# Designing a nanobody against a TonB C-terminal domain

An aspartate near the end of the target chain offers a binder both a negative charge and backbone hydrogen bonds. The target is a TonB C-terminal domain-containing protein from Betaproteobacteria, and the binder is a 126-residue nanobody. Every structure and outcome here comes from computer prediction, not experiment.

Target sequence: MGSPGGSVITESSASGETVDGLRGYRLAIATQARRFKRYPAQAMASGWAGSAEIRIEIDSEGRPRATTVARSSGHESLDRAALTMIEAGALRARLPESLRGKAFAVVLPVVFNLDDE

Starting nanobody: QVQLQESGGGLVQAGGSLTLSCAVSGLISGILVVGWFRQAPGKEREFVAAILGRSGSTYYTDSVKGRFTISRDNAKNTVFLQMNSLKPEDTAVYYCAAYVRYPGASAGDNSGTHYWGQGTQVTVSS

Modelled complex:
């Protein structure tokens, strides 16, 4: 991912201003994504809970190129809900100027907890 | 341990109503969610409705929205499923199930297990 063949910048491979940009962008996505969180009702009734880590990759032109499950919650329906949520948030998050023209990826956690519902 | 006992099933004409009851006993403070599920002959068990233990929020599968209502009476530790406008395709064995946090787990820890009732038959004739 960032190291050899590194066409994609990550928080672990970035320096200075770019790291700040990645952190700010991740927060912007999370903020926009919150209203698109959908806890599947059957998953709730089944006691399914946990967290997924979702990786989103943005190309040098600012377009989403890949949204993938970097770490599964253990439940396919929760992972799908997390993917949809993050995609929706990313479409609405403002790209920081420090990231313009760069290909990069960020990873976001999505937590499904029955006590929060 | 949690024990669940369904009652209220029976034979009813299409368009009729039934109320199912699920009496819950045992260590009930750990219940995260109570749900109704149903299984028709030759089909997989399917989710019908759920009520969350803390908030009391309710959820339904699409095919029963507007016709079925899940509710609870905390004083009697009983969860109900009011079924109105019944159709022949609602014919099934209905199960109550509780997902219960493991003893000793803290708030926010959703590790747990299911307890199931033995089921009650609902038959809707045309």
């Amino acid at each position: 991912m960032g190291s050899p063949g590194g066409s994609v910048i990550t928080e672990s491979s970035a320096s200075g201003e770019t790291v700040d940009g990645l952190r700010g962008y991740r927060l912007a996505i999370a903020t926009q994504a919150r209203r698109f969180k959908r806890y599947p009702a059957q998953a709730m009734a089944s006691g399914w809970a946990g967290s997924a880590e979702i990786r989103i990759e943005i190309d040098s032109e600012g377009r989403p190129r890949a949204t993938t499950v970097a770490r599964s919650s253990g439940h396919e329906s929760l992972d799908r809900a997390a993917l949809t949520m993050i995609e929706a948030g990313a479409l609405r998050a403002r790209l920081p100027e420090s990231l313009r023209g760069k290909a990069f990826a960020v990873v976001l956690p999505v937590v499904f907890n029955l006590d929060d519902e | 341990q949690v024990q669940l006992q369904e009652s209220g099933g029976g034979l009813v004409q299409a368009g009729g109503s039934l109320t199912l009851s699920c009496a819950v006993s045992g260590l009930i403070s750990g219940i995260l969610v109570v749900g109704w599920f149903r299984q028709a002959p030759g089909k997989e068990r399917e989710f019908v409705a759920a009520i969350l233990g803390r908030s009391g929020s309710t959820y339904y599968t699409d095919s029963v929205k507007g016709r079925f209502t899940i509710s609870r009476d905390n004083a009697k530790n009983t969860v109900f499923l009011q079924m109105n406008s019944l159709k022949p395709e609602d014919t099934a064995v209905y199960y109550c199930a509780a997902y219960v946090r493991y003893p000793g787990a803290s708030a926010g820890d959703n590790s747990g297990t299911h307890y199931w009732g033995q089921g009650t038959q609902v038959t809707v004739s045309s």

Numbering runs sequentially along each chain, not by an antibody scheme. That aspartate, target D115, lies in the terminal stretch N113–E117 and forms a salt bridge with binder R101. The rest of the site is mainly the helical patch A41–S46, where binder framework residues F37 and F47 rest. Every edit is to the binder, and each variant is built on the running best, initially the starting nanobody.

## S55->R + N110->Y

Per the model, binding after S55->R + N110->Y moves sharply downward. In CDR2, S55 hydrogen-bonds to the backbone of target E117, while N110 in CDR3 bonds to target L114 and D115. Larger side chains may not fit these polar contacts, but the variant has no reliable pose to inspect.

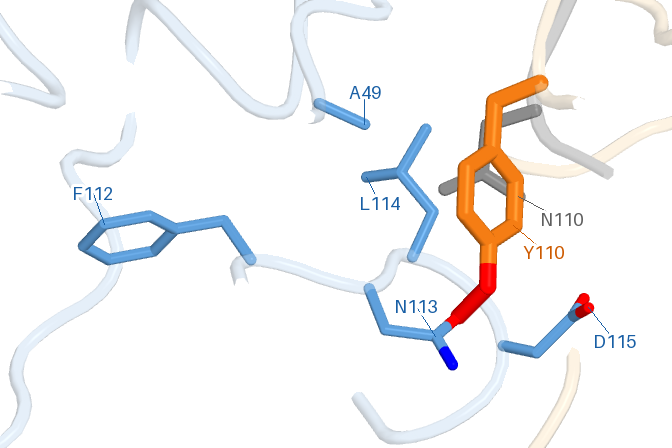
N110->Y near target N113, L114 and D115, with the old side chain gray, the new one orange and target residues blue. Each close-up shows one of several predicted models, with close polar atoms joined by dashes; the description keeps to bonds found in a majority of the models.

## R54->F + N110->D

As far as predicted binding goes, R54->F + N110->D is strongly detrimental, and the docking becomes uncertain. CDR2's R54 hydrogen-bonds to the backbone of target D115, which a phenylalanine side chain cannot do. Removing a positive charge while adding a negative one probably suits the acidic tail poorly.

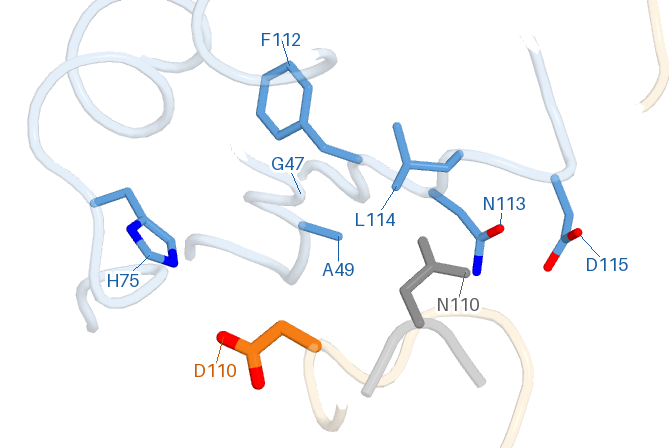
N110->D, overlaid on the earlier design's pose, near target A49 and N113–D115.

## L32->K + R101->N

L32->K + R101->N pushes modelled binding far downward, leaving no dependable pose. L32 in CDR1 lies against target L114, a hydrophobic partner ill suited to lysine's charge. Asparagine cannot reproduce R101's salt bridge to target D115, so either edit could be responsible.

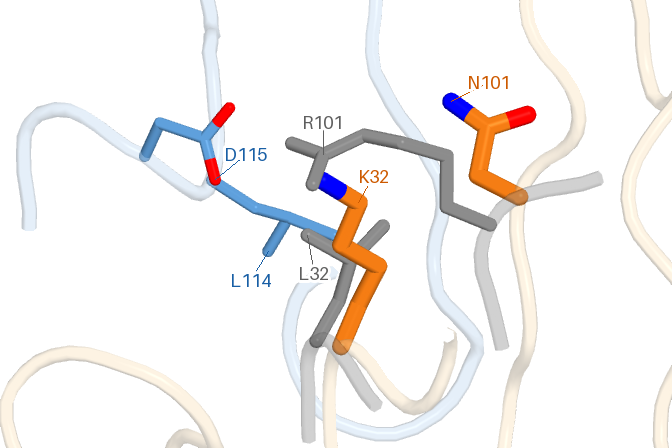
L32->K + R101->N beside target L114 and D115.

## V33->S + Y59->G

When introduced into this binder, V33->S + Y59->G improves predicted binding and becomes the running best. In CDR1, valine's contact with target A45 gives way to a serine hydrogen bond to the backbone of target M44. Removing CDR2's tyrosine nearly ends its contact with target A41 and M44, while binder A50 settles against target M44 and A45. The helix may sit closer, though neither edit is tested alone. Elsewhere, binder N110 loses its bond to target D115.

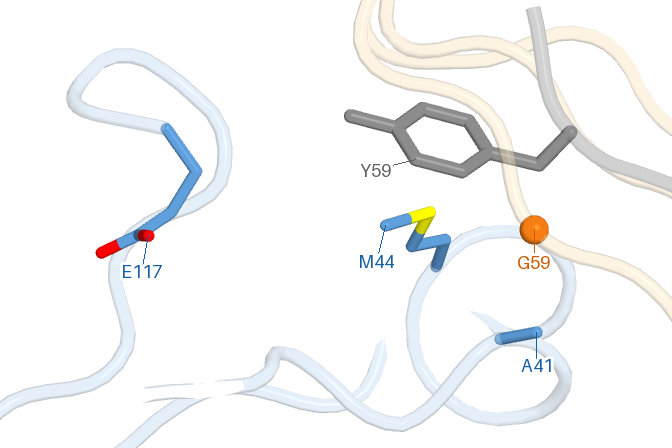
Y59->G near target A41, M44 and E117.

## G35->V + G108->H

With the running best as the baseline, G35->V + G108->H greatly lowers predicted affinity. V35 in CDR1 gains contact with target A45. In CDR3, however, G108's backbone bonds to target N113 and D115 vanish, and histidine only grazes N113. The added packing apparently cannot make up for them.

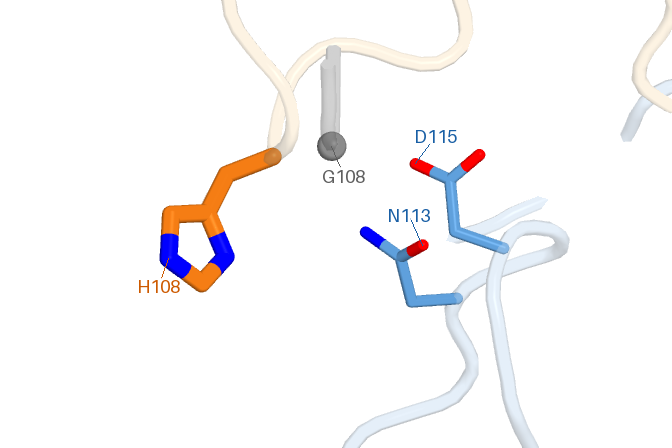
G108->H beside target N113 and D115.

## A107->S + D109->T

Modelled binding after A107->S + D109->T drops steeply. Both CDR3 residues merely brush target D115; afterward S107 remains marginal and T109 has no stable contact. Between them, binder G108 loses its backbone bond to D115, suggesting that these flanking residues help shape the loop.

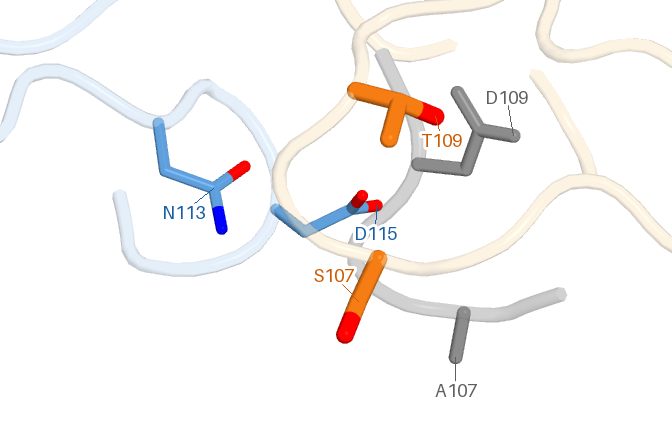
A107->S + D109->T near target N113 and D115.

## L32->Y + A50->L

For predicted binding, L32->Y + A50->L is detrimental. Y32 keeps the contact with target L114 and adds a bond to its backbone, while L50 in CDR2 extends alanine's reach to target A41. Yet binder S33 loses its bond to target M44, and binder Y99 leaves target L114. The extra bulk may displace neighboring contacts.

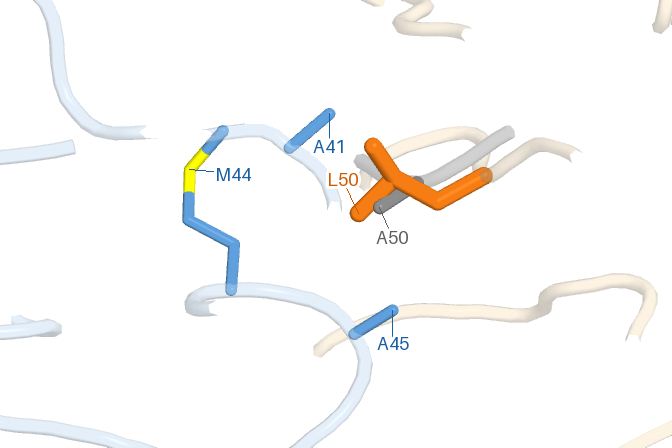
A50->L against target A41, M44 and A45.

## A50->R + G108->E

A50->R + G108->E sends expected binding sharply downward, and the model cannot place the binder with confidence. Arginine plausibly crowds the nonpolar spot that A50 occupies against target M44 and A45. Glutamate at 108 would bring negative charge toward target D115.

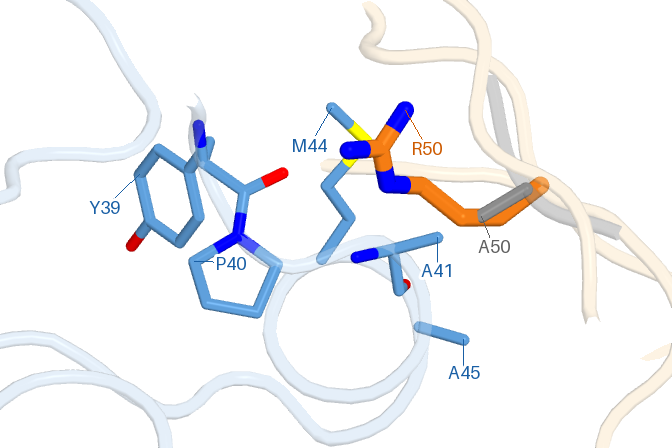
A50->R, overlaid on the earlier design's pose, near target A41, M44 and A45.

## Y99->L + N110->Q

In this binder, Y99->L + N110->Q severely impairs predicted binding. CDR3's Y99 rests against target G47 and L114, which leucine only skims. Q110 preserves asparagine's contacts and adds a bond to target N113, but binder G108 loses its backbone bonds to target N113 and D115. The longer amide or the missing ring may shift the loop.

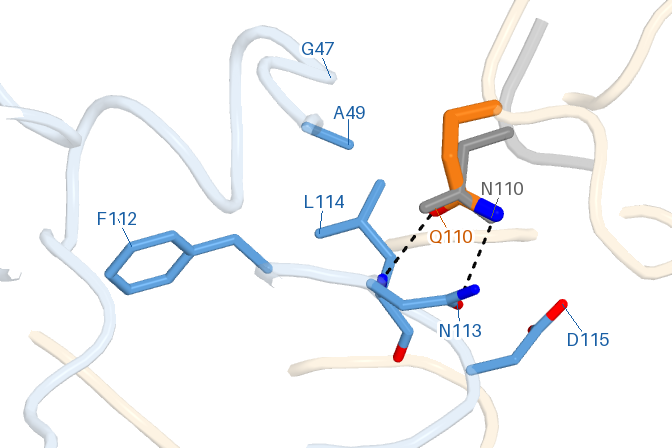
N110->Q near target A49 and N113–D115.

## S33->T + T58->H

Against the running best, S33->T + T58->H lowers computed affinity. T33 keeps the bond to target M44 and adds packing with M44 and L114, while CDR2 position 58 stays peripheral. Binder A50 loses contact with target M44, and binder N110 with target N113, but these mixed changes do not clearly explain the decline.

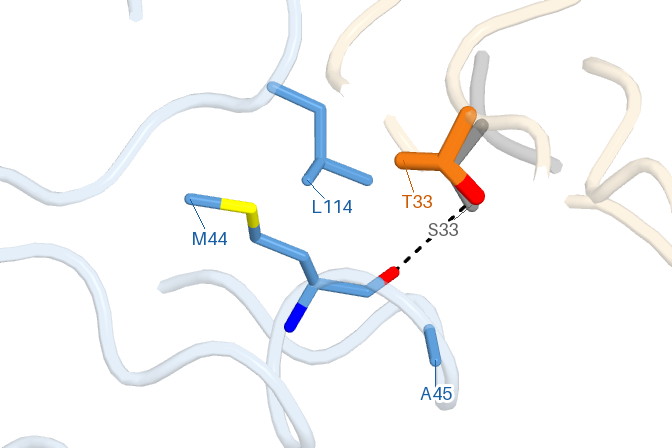
S33->T beside target M44, A45 and L114.

## L32->G + Y99->L

Per the model, binding after L32->G + Y99->L falls a long way. Glycine gives up the contact with target L114. L99 still reaches L114 but trades target G47 for M44, and binder S33 loses its bond to M44. Shrinking both side chains probably leaves L114 poorly enclosed.

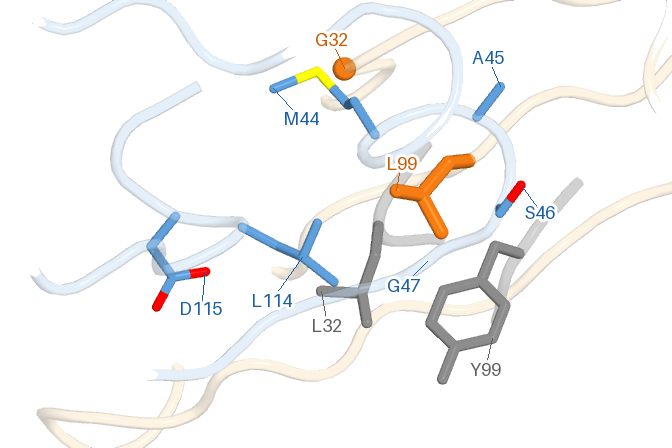
L32->G + Y99->L near target M44, G47 and L114.

## L32->K + R54->Y

L32->K + R54->Y is highly detrimental to predicted binding, and no trustworthy pose emerges. Lysine again puts a charge beside target L114, while tyrosine removes the positive charge lying against target D115. Both may be mismatches.

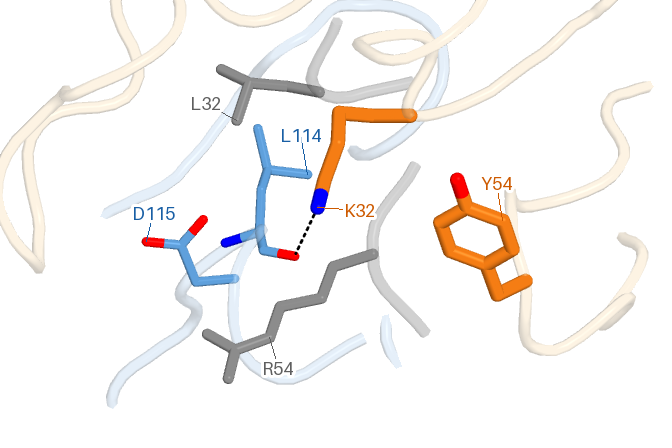
L32->K + R54->Y beside target L114 and D115.

## L52->S + G108->Y

L52->S + G108->Y pushes predicted binding upward and becomes the running best. In CDR2, S52 gives up leucine's contact with target M44 but hydrogen-bonds to the backbone of target E117. Y108 keeps the backbone bonds to target N113 and D115, lies against both, and adds a bond to target D116. Binder S55 gains a backbone-to-backbone bond with E117, and binder N110 regains its bond to D115. Together, the edits seem to hold the tail more fully.

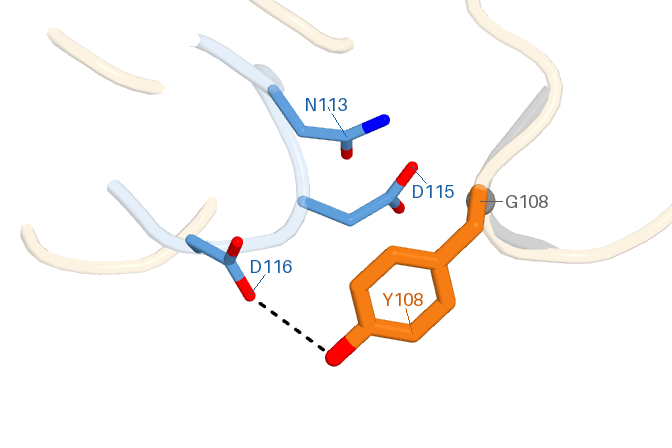
G108->Y beside target N113, D115 and D116.

## S33->P + S52->I

Once introduced, S33->P + S52->I badly impairs modelled binding and leaves the pose unresolved. Both serines bond to the target backbone, at M44 and E117 respectively. Neither replacement has a hydroxyl, and proline may also distort CDR1.

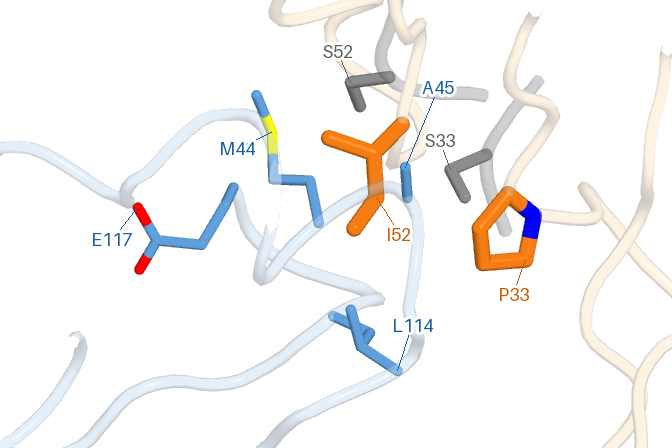
S33->P + S52->I near target M44, L114 and E117.

## G30->S + T58->P

G30->S + T58->P keeps predicted affinity at about baseline, so the running best stands. Neither position, in CDR1 and CDR2 respectively, contacts the target consistently before or after. Binder Y108 loses its bond to target D116, suggesting that this bond is dispensable.

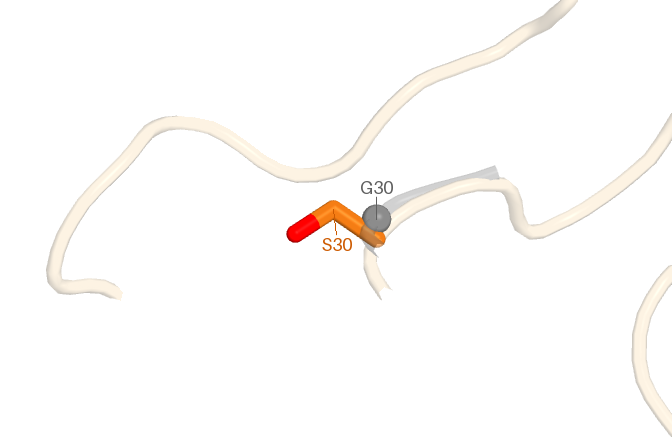
G30->S, with no target residue close enough to be drawn.

## S52->D + Y108->R

Computed binding after S52->D + Y108->R moves steeply downward, with no credible pose. Aspartate cannot donate serine's hydrogen bond and may repel target E117. Arginine looks complementary to target D115 and D116, but sacrifices the ring lying along N113 and D115. Their effects cannot be separated.

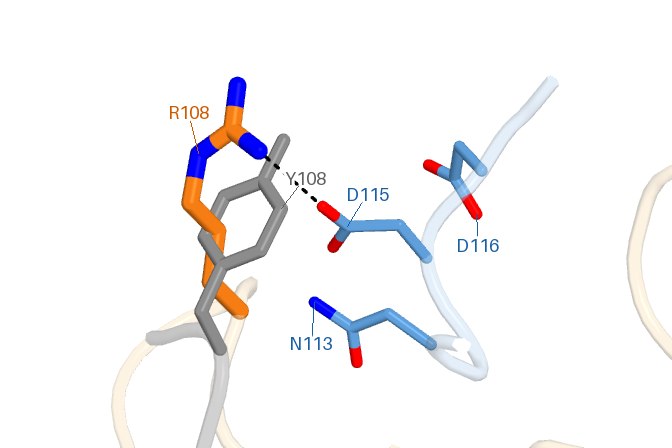
Y108->R beside target N113, D115 and D116.

## The resulting design

The best design carries V33->S + Y59->G + L52->S + G108->Y. It is predicted to bind far better than the start, with a confidently modelled interface.

Final nanobody: QVQLQESGGGLVQAGGSLTLSCAVSGLISGILSVGWFRQAPGKEREFVAAISGRSGSTGYTDSVKGRFTISRDNAKNTVFLQMNSLKPEDTAVYYCAAYVRYPGASAYDNSGTHYWGQGTQVTVSS

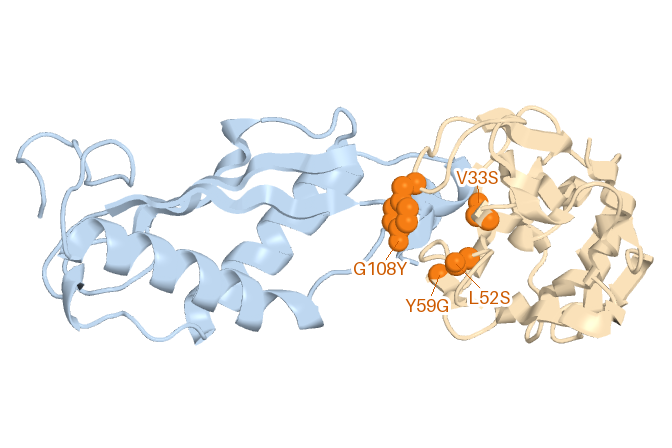
The final complex, with the target pale blue, the binder pale orange and side chains that differ from the start as orange spheres.

## What this target wants

At the target's A41–S46 helix, the predictions favor small binder residues: S33 bonding to the M44 backbone, A50 against A41 and A45, and glycine at 59, alongside the aromatic F37 and F47. Around target L114, they favor the hydrophobic surfaces of binder L32 and Y99.

Along the acidic tail, they favor hydrogen bonds, many to the target backbone. Binder S52 and S55 hold target E117, while binder R54, R101, Y108 and N110 converge on target D115. Position 108 accommodates glycine or tyrosine, both keeping its backbone bonds.

The predictions discourage bulk at binder position 50, acidic residues facing the tail, replacing L32, Y99, N110 or either arginine, and disturbing the residues flanking 108. Because every edit comes paired, these preferences for individual positions remain inferences.